Tuning an antibody Fv against an EfeO-type cupredoxin-like protein

The target is an EfeO-type cupredoxin-like domain-containing protein from Myxococcia.

Target sequence: MRTTNGSRTRARSALALVALIAAAVGCHGPMHGGHHGFTSDTGTIQVVTTEIGGKNVFIPSTIVVTSGHPVKLSIFNTTDVPHGFAIPALNVAEVLPAKAEHEIELPALEGHQVLQIKCHLHEKHRTATLVVLPAREGH

Starting Fv, with heavy and light chains each numbered sequentially: VH: EVKLEESGGGLVQPGRSMKLSCVASGFTFSSGNVNWVRQSPEKGLEWIAQIYKKTRNYETYYSDSVKGRFTISRDDSKSSVYLQMKNLRSEDMGIYYCTWKRFSSVNWGQGTSVTVSS VL: DVVMTQTPLSLPVSLGDQASISCRSSQSYNPEYGNNYVHWYLQKPGQSPKLLIHRNSNRISGVPDRFSGSGSGTDFTLKISRVEAEDLGVYFCSQEYLGKTTFGGGTKLELK

A model of the two together, with the target as the first chain:
Amino acid sequence: MRTTNGSRTRARSALALVALIAAAVGCHGPMHGGHHGFTSDTGTIQVVTTEIGGKNVFIPSTIVVTSGHPVKLSIFNTTDVPHGFAIPALNVAEVLPAKAEHEIELPALEGHQVLQIKCHLHEKHRTATLVVLPAREGH
Amino acid sequence: EVKLEESGGGLVQPGRSMKLSCVASGFTFSSGNVNWVRQSPEKGLEWIAQIYKKTRNYETYYSDSVKGRFTISRDDSKSSVYLQMKNLRSEDMGIYYCTWKRFSSVNWGQGTSVTVSS
Amino acid sequence: DVVMTQTPLSLPVSLGDQASISCRSSQSYNPEYGNNYVHWYLQKPGQSPKLLIHRNSNRISGVPDRFSGSGSGTDFTLKISRVEAEDLGVYFCSQEYLGKTTFGGGTKLELK
Repeated sequence: MRTTNGSRTRARSALALVALIAAAVGCHGPMHGGHHGFTSDTGTIQVVTTEIGGKNVFIPSTIVVTSGHPVKLSIFNTTDVPHGFAIPALNVAEVLPAKAEHEIELPALEGHQVLQIKCHLHEKHRTATLVVLPAREGH
Repeated sequence: EVKLEESGGGLVQPGRSMKLSCVASGFTFSSGNVNWVRQSPEKGLEWIAQIYKKTRNYETYYSDSVKGRFTISRDDSKSSVYLQMKNLRSEDMGIYYCTWKRFSSVNWGQGTSVTVSS
Repeated sequence: DVVMTQTPLSLPVSLGDQASISCRSSQSYNPEYGNNYVHWYLQKPGQSPKLLIHRNSNRISGVPDRFSGSGSGTDFTLKISRVEAEDLGVYFCSQEYLGKTTFGGGTKLELK
């Protein structure tokens, strides 16, 4: 009922969001410094974890940030079960509660990195990627 | 000016009730999570309760020492958080702080004193 | 329940000394993929606590770089490279997990 409608609605909304974000990222050439990519109005990057076609995914599956600034993430879990958000290279592991937002702040990161994002609670959850580009403002 | 102001403390007899309030100003109260923390000479800082923001479904958590006796609540339209304390004991005595957190941004109030004396 | 053991209880120093404060959690909650998240506060006399270090090592804006946090697993350290008079007070570590917070017992940094 509401749960079923919510799940289907969120899955379709998540697909639309992924397409828009992917297109924005894919259309960018060289990244400008600072806060390009998937930043929100407050400088917070929006991420969704959801189920599409029986697979648990992160949307977007590639998150691009610039070095030299803390990274603020808002992660909304649209599913009825907890999921994980882990970046092993940074020793980060967070539980994403069902049907809720979870906010994470990462420290400023060195540029020229590609880091894996995974769910540490579900073995088959599709992974995502965090790409850290060098800052353009002279560092 | 960013500010949290606690009120409602004072002297109370054991077994009685008291309600603390905390009013925020100078920042967007609704965007963060709120905690009550008490401080006494004997136990130092002791976390009491948390209430999450709306996007975390206003979930609440309590320390074992107060669970069942204390209730945390918030009213985002008044930028306020409350602590209803029932069946107060001498070990509940101390300075009570409200704290607001979002990411690495943390605001503390000045505290309100609670004295439990027969 | 989780216990945060903070040592020493009192740390007498001379100005200019290096100071080191230890905090240990009784429980690791993500041993495979992450660390406990430990925060450090300073409480000066007559004031409420103020956050210095967020999530193990991240200095809050305005905190001097003589403060550094480090550690992994369940063992965490706050270091002050050269103690100044404004650094005196009581230091607390804290850990947050699944909606609950635990504080260490505090370390009083005081002049000899």

All structures and binding effects here are computed predictions, not experimental measurements.

The first mutant, heavy T55S/light N58I, is predicted to be harmless but no improvement. In CDR-H2, serine keeps threonine's hydrogen bonds and packing with target E101, suggesting that the methyl group is dispensable. In CDR-L2, isoleucine extends a contact with target P107 to E105 and L106. The starting design remains the incumbent, the best so far and the base for the next mutant.

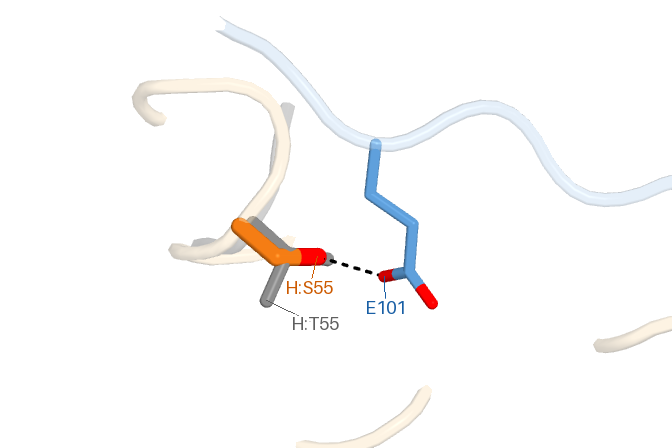
Heavy T55S beside target E101, with the old side chain gray, the new one orange and target residues blue. Each close-up shows one of several predicted models, with close polar atoms joined by dashes; a bond that most other predictions lack is treated as absent in the text.

Heavy T55N/F103H is far less likely to bind, by the model, and is dropped. Heavy F103, in CDR-H3, normally lies against target K72, E103, I104 and E105, and the more polar histidine may cover that surface poorly. But the mutant cannot be placed reliably, and a disturbed hold on target E101 could equally be responsible.

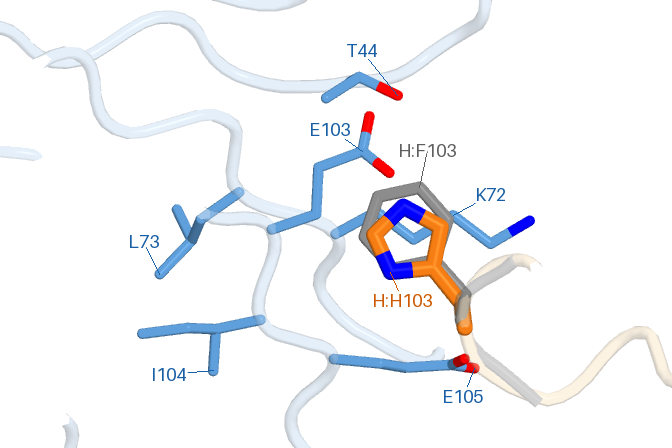
Heavy F103H, overlaid on the earlier pose, with target T44, K72, L73 and E103 to E105.

Heavy T55D/N57Q with light N30Y/N35A underperforms badly in silico. Aspartate would put a negative charge beside target E101. The mutations also replace heavy N57 and light N30, which hydrogen-bond to the backbone of target K99 and A93 respectively, and light N35, which grazes target N91. Repulsion is plausible, but with no dependable structure the cause stays open.

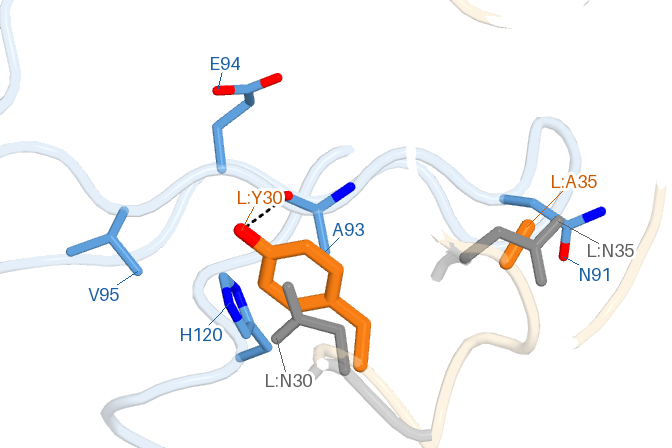
Light N30Y/N35A with target N91, A93, E94, V95 and H120.

Heavy S31L/light N30P is expected to enhance affinity. The CDR-H1 leucine only brushes target D41 and E103, while the CDR-L1 proline gives up asparagine's hydrogen bond and packing with target A93. Nearby, light E32 gains a backbone hydrogen bond to target H120, and light Y33 moves from that histidine to target V95. Heavy R56 loses contact with target P97 and H102. Proline may reshape its loop usefully, though neither mutation is tested alone. Both enter the new incumbent.

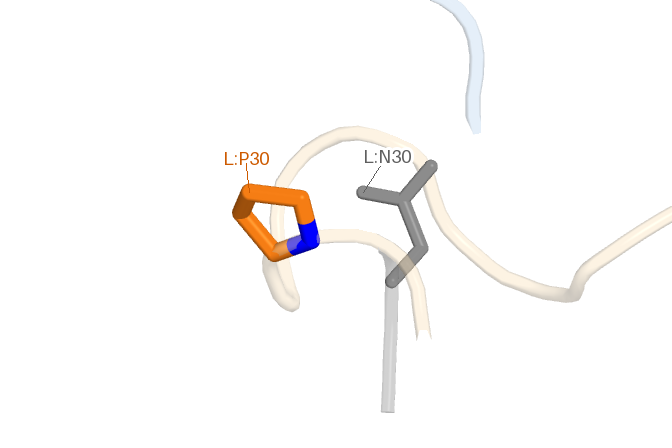
Light N30P, with the old binder overlaid on the new pose and no target residue near enough to draw.

Heavy L31E/light I60A is predicted to be harmful. Glutamate loses leucine's faint contacts with target D41 and E103, perhaps because all three are acidic, while light position 60 makes no lasting contact in either form. Light N35 picks up hydrogen bonds to target N91 and A93, but the recent contacts with target H120 and V95 disappear. The incumbent stays.

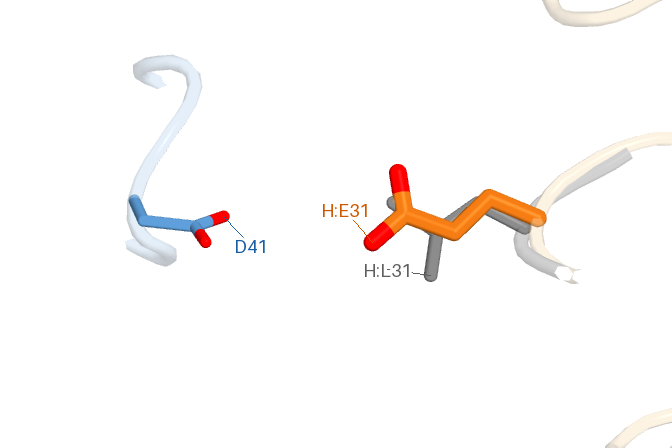
Heavy L31E near target D41.

Heavy N57Q with light Y33R/G34E/R55K is expected to reduce affinity. The longer glutamine loses the hydrogen bond to target K99, and arginine trades tyrosine's packing on target V95 for glancing contacts. Light E34 sits loosely by the like-charged target E94, though light K55 keeps the salt bridge to it. The antibody shifts, and heavy T55 and R56 lose their bonds to the backbone of target E101. No single mutation can be blamed.

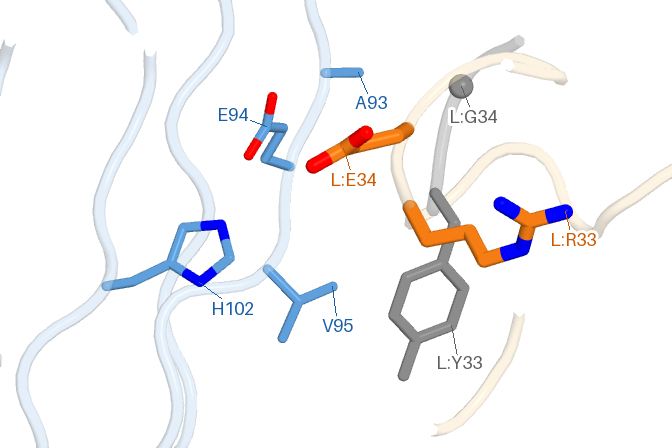
Light Y33R/G34E with target A93, E94, V95 and H102.

Light Y37K outperforms the incumbent in silico and is carried forward. This CDR-L1 tyrosine bonds to target A93 and E94 in the starting design, but by now only skims target N91. Lysine lies near target A93 and E94 instead. Its contact is also faint, so the benefit may come from longer-range attraction to the glutamate.

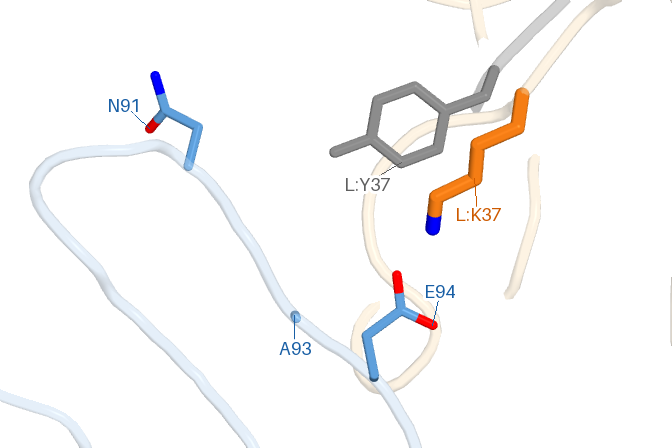
Light Y37K beside target N91, A93 and E94.

Heavy L31R/K54R/R56Y/N57A is predicted to be very harmful. Heavy R31 gains a salt bridge with target D41, heavy Y56 rests on target R12 and E101 and bonds to the backbone of E103, and heavy position 54 stays out of contact. However, the antibody moves, and CDR-H2 loses its hydrogen bonds to the backbone of target K99 and E101. The new contacts apparently cannot make up for that.

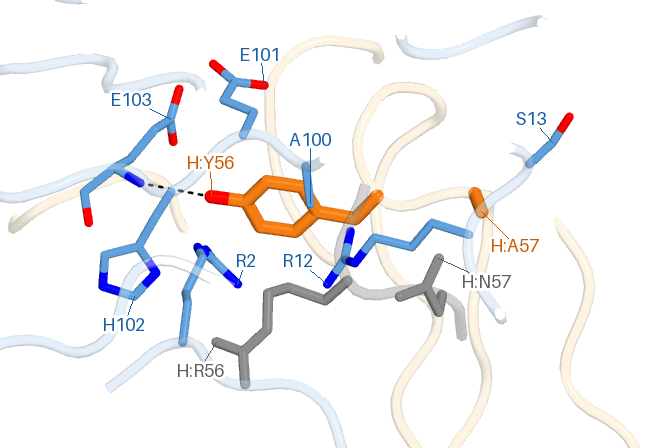
Heavy R56Y/N57A with target residues including R12 and A100 to E103.

Heavy R102Y with light E32R/K37E/N58I is expected to reduce affinity sharply, and yields no trustworthy structure. Tyrosine cannot form the salt bridge that heavy R102, in CDR-H3, makes with target E103, and light K37E would put an acid near target E94. Both look unfavorable, though their effects cannot be separated from the changes facing target H120 and P107.

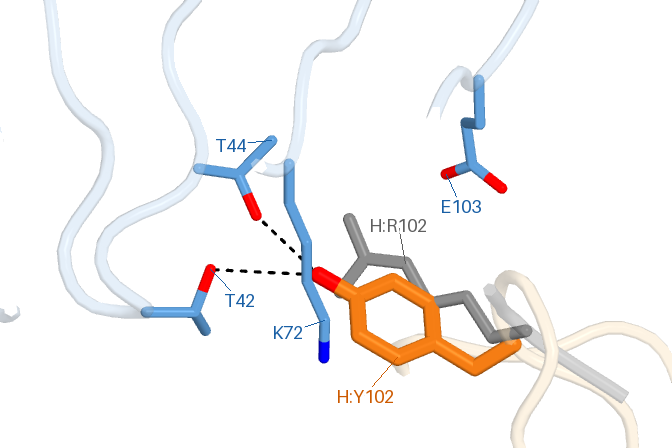
Heavy R102Y with target T42, T44, K72 and E103.

Heavy T55S/light K37Y underperforms in silico. Serine again preserves the contacts with target E101, while the restored tyrosine only grazes target E94, and light E32 stops packing against target V95. Since lysine has already beaten tyrosine in a direct comparison, the reversion is the likelier cause, and light K37 stays.

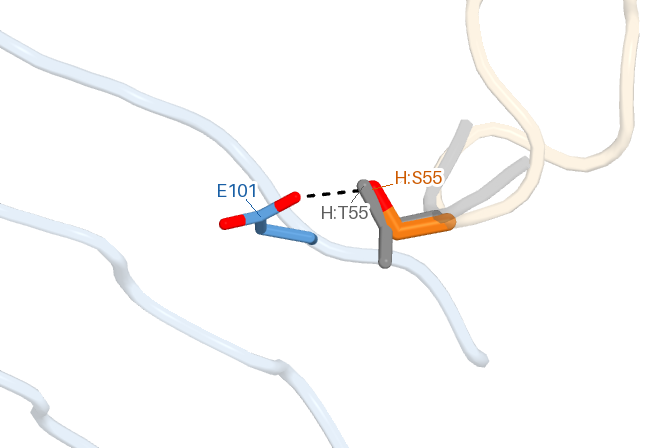
Heavy T55S at target E101, with the old binder overlaid on the new pose.

By the model, heavy L31V/Y58F/F103L/S104Y is less likely to bind. The first two mutations change little at the interface. Leucine covers less than phenylalanine, which in the incumbent also reaches target T44, L73 and E105. Tyrosine leans on target E105 but loses serine's hydrogen bonds to it. Light R55 also exchanges its salt bridge with target E94 for a bond to the backbone of E105. Any of these losses could contribute.

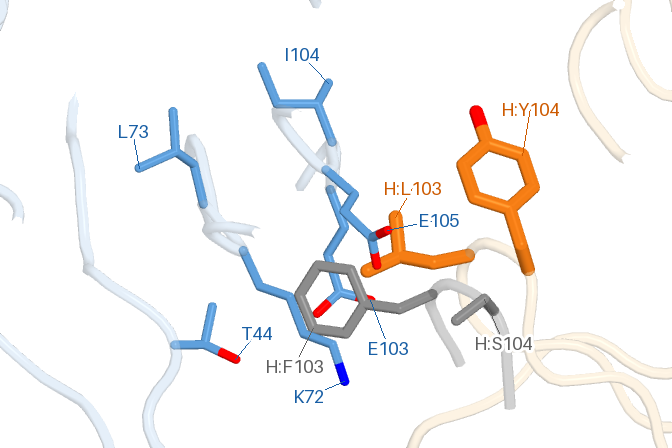
Heavy F103L/S104Y with target T44, K72, L73 and E103 to E105.

Light E32K is predicted to be harmless, with no clear gain, so the incumbent stands. Lysine keeps the packing on target V95 and the backbone hydrogen bond to target H120, and also reaches target L121. Tolerance of a charge reversal suggests that this position works through its backbone and the hydrocarbon part of its side chain.

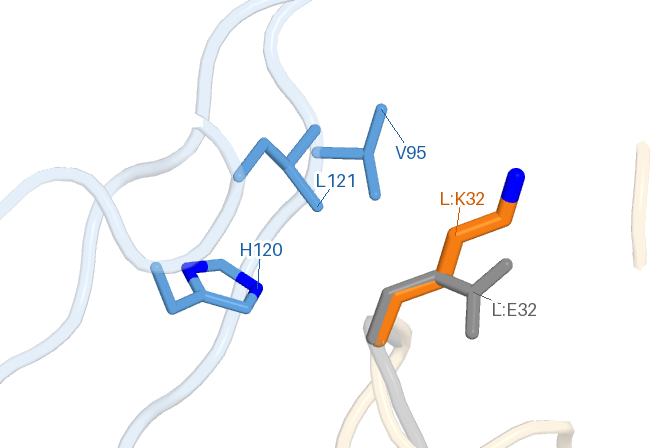
Light E32K beside target V95, H120 and L121.

Heavy R56K with light E32K/N35P/Y97F is predicted to be helpful and becomes the incumbent. Heavy K56 holds target E101 as arginine did, and light K32 again reaches target L121. Light P35 still only brushes target N91, and light F97, in CDR-L3, has no lasting contact. Heavy R102 loses its packing on target E103 but keeps the salt bridge. These contacts do not explain the gain, especially as light E32K alone is neutral. Proline might stiffen CDR-L1, but no mutant isolates it.

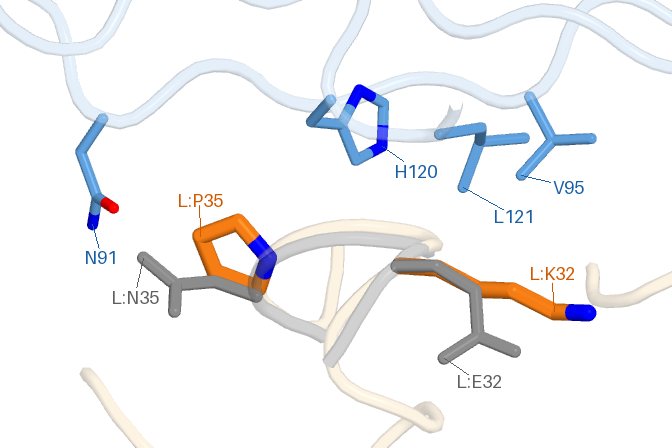
Light E32K/N35P with target N91, V95, H120 and L121.

Heavy R102Y/light P35L underperforms by a wide margin in silico. Tyrosine hydrogen-bonds to target T42 and T44 and lies against K72, but the salt bridge with target E103 is gone. Leucine makes only a passing contact with target V95. The antibody shifts, and heavy T55 and K56 let go of the backbone of target E101.

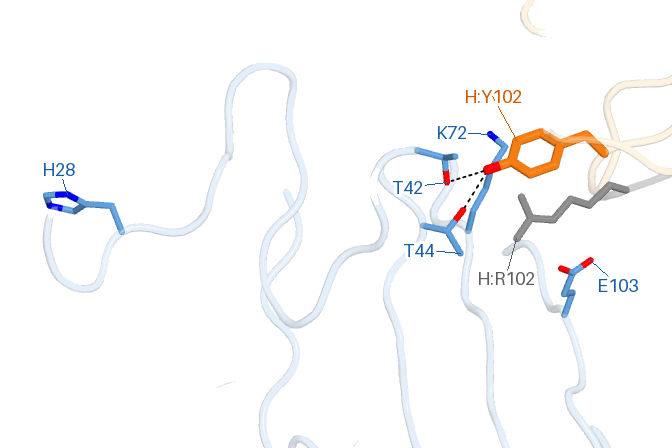
Heavy R102Y among target H28, T42, T44, K72 and E103.

Heavy R102F alone is far less likely to bind, by the model, and is rejected. Phenylalanine has no charge to pair with target E103, and no reliable bound structure emerges. This isolates the arginine's importance and suggests that its loss also hurts both mutants carrying heavy R102Y.

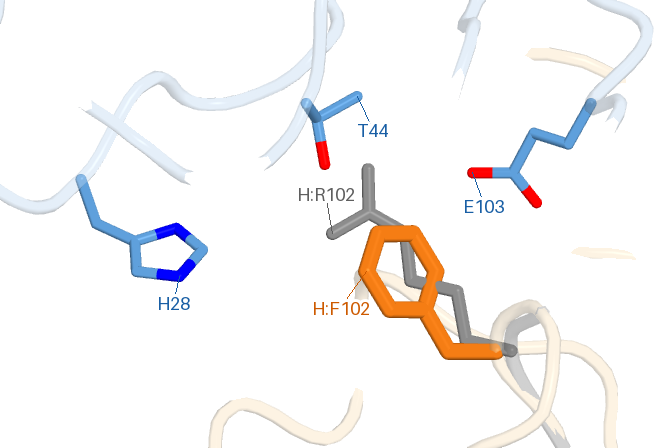
Heavy R102F, overlaid on the earlier pose, with target H28, T44 and E103.

Heavy K56T/S104R with light K32L/K37Q is expected to reduce affinity. Arginine gains a salt bridge with target E105, and light L32 keeps lysine's contacts. But threonine no longer packs against target E101, heavy F103 slips off target L73, and glutamine loses the salt bridge that light K37 now makes with target E94. The losses seem to outweigh the new charge pair.

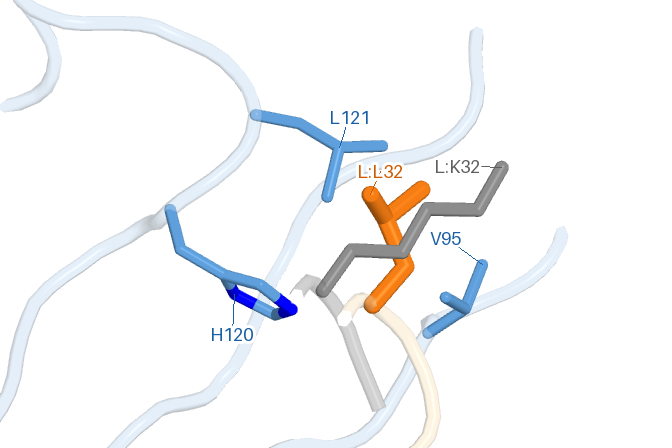
Light K32L beside target V95, H120 and L121.

The best design overall carries heavy S31L/R56K and light N30P/E32K/N35P/Y37K/Y97F. It far outperforms the starting design in silico, and its interface is predicted with confidence.

Final sequence: VH: EVKLEESGGGLVQPGRSMKLSCVASGFTFSLGNVNWVRQSPEKGLEWIAQIYKKTKNYETYYSDSVKGRFTISRDDSKSSVYLQMKNLRSEDMGIYYCTWKRFSSVNWGQGTSVTVSS VL: DVVMTQTPLSLPVSLGDQASISCRSSQSYPPKYGPNKVHWYLQKPGQSPKLLIHRNSNRISGVPDRFSGSGSGTDFTLKISRVEAEDLGVYFCSQEFLGKTTFGGGTKLELK

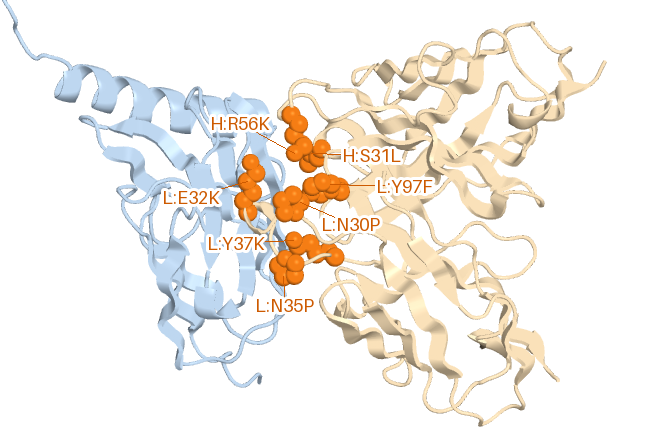
The final complex, with the target pale blue, the binder pale orange and side chains that differ from the start as orange spheres.

The predictions favor a binder that meets this target's glutamates with well-placed positive charges. Heavy K53 pairs with target E101 and E103, heavy R102 with target E103, and light K37 and R55 with target E94. Single mutations support arginine at heavy 102 and lysine at light 37, whereas heavy K53 is never varied.

Around those charges, the favored design hydrogen-bonds to the target's backbone. Heavy T55, where serine also seems to fit, joins heavy K56 and N57 along target K99 and E101, while light G34 pairs with target A93. A broad aromatic ring at heavy 103 covers the patch around target K72 and I104, and a small hydroxyl side chain at heavy 104 bonds to target E105. Light Y33 rests on target V95, beside a light position 32 that accepts either charge.

The predictions argue most strongly against aromatic replacements for heavy R102. More tentatively, because the evidence comes from combined mutations, they favor keeping phenylalanine at heavy 103, keeping acids away from the target's acidic residues, and avoiding changes that pull CDR-H2 off the target's backbone.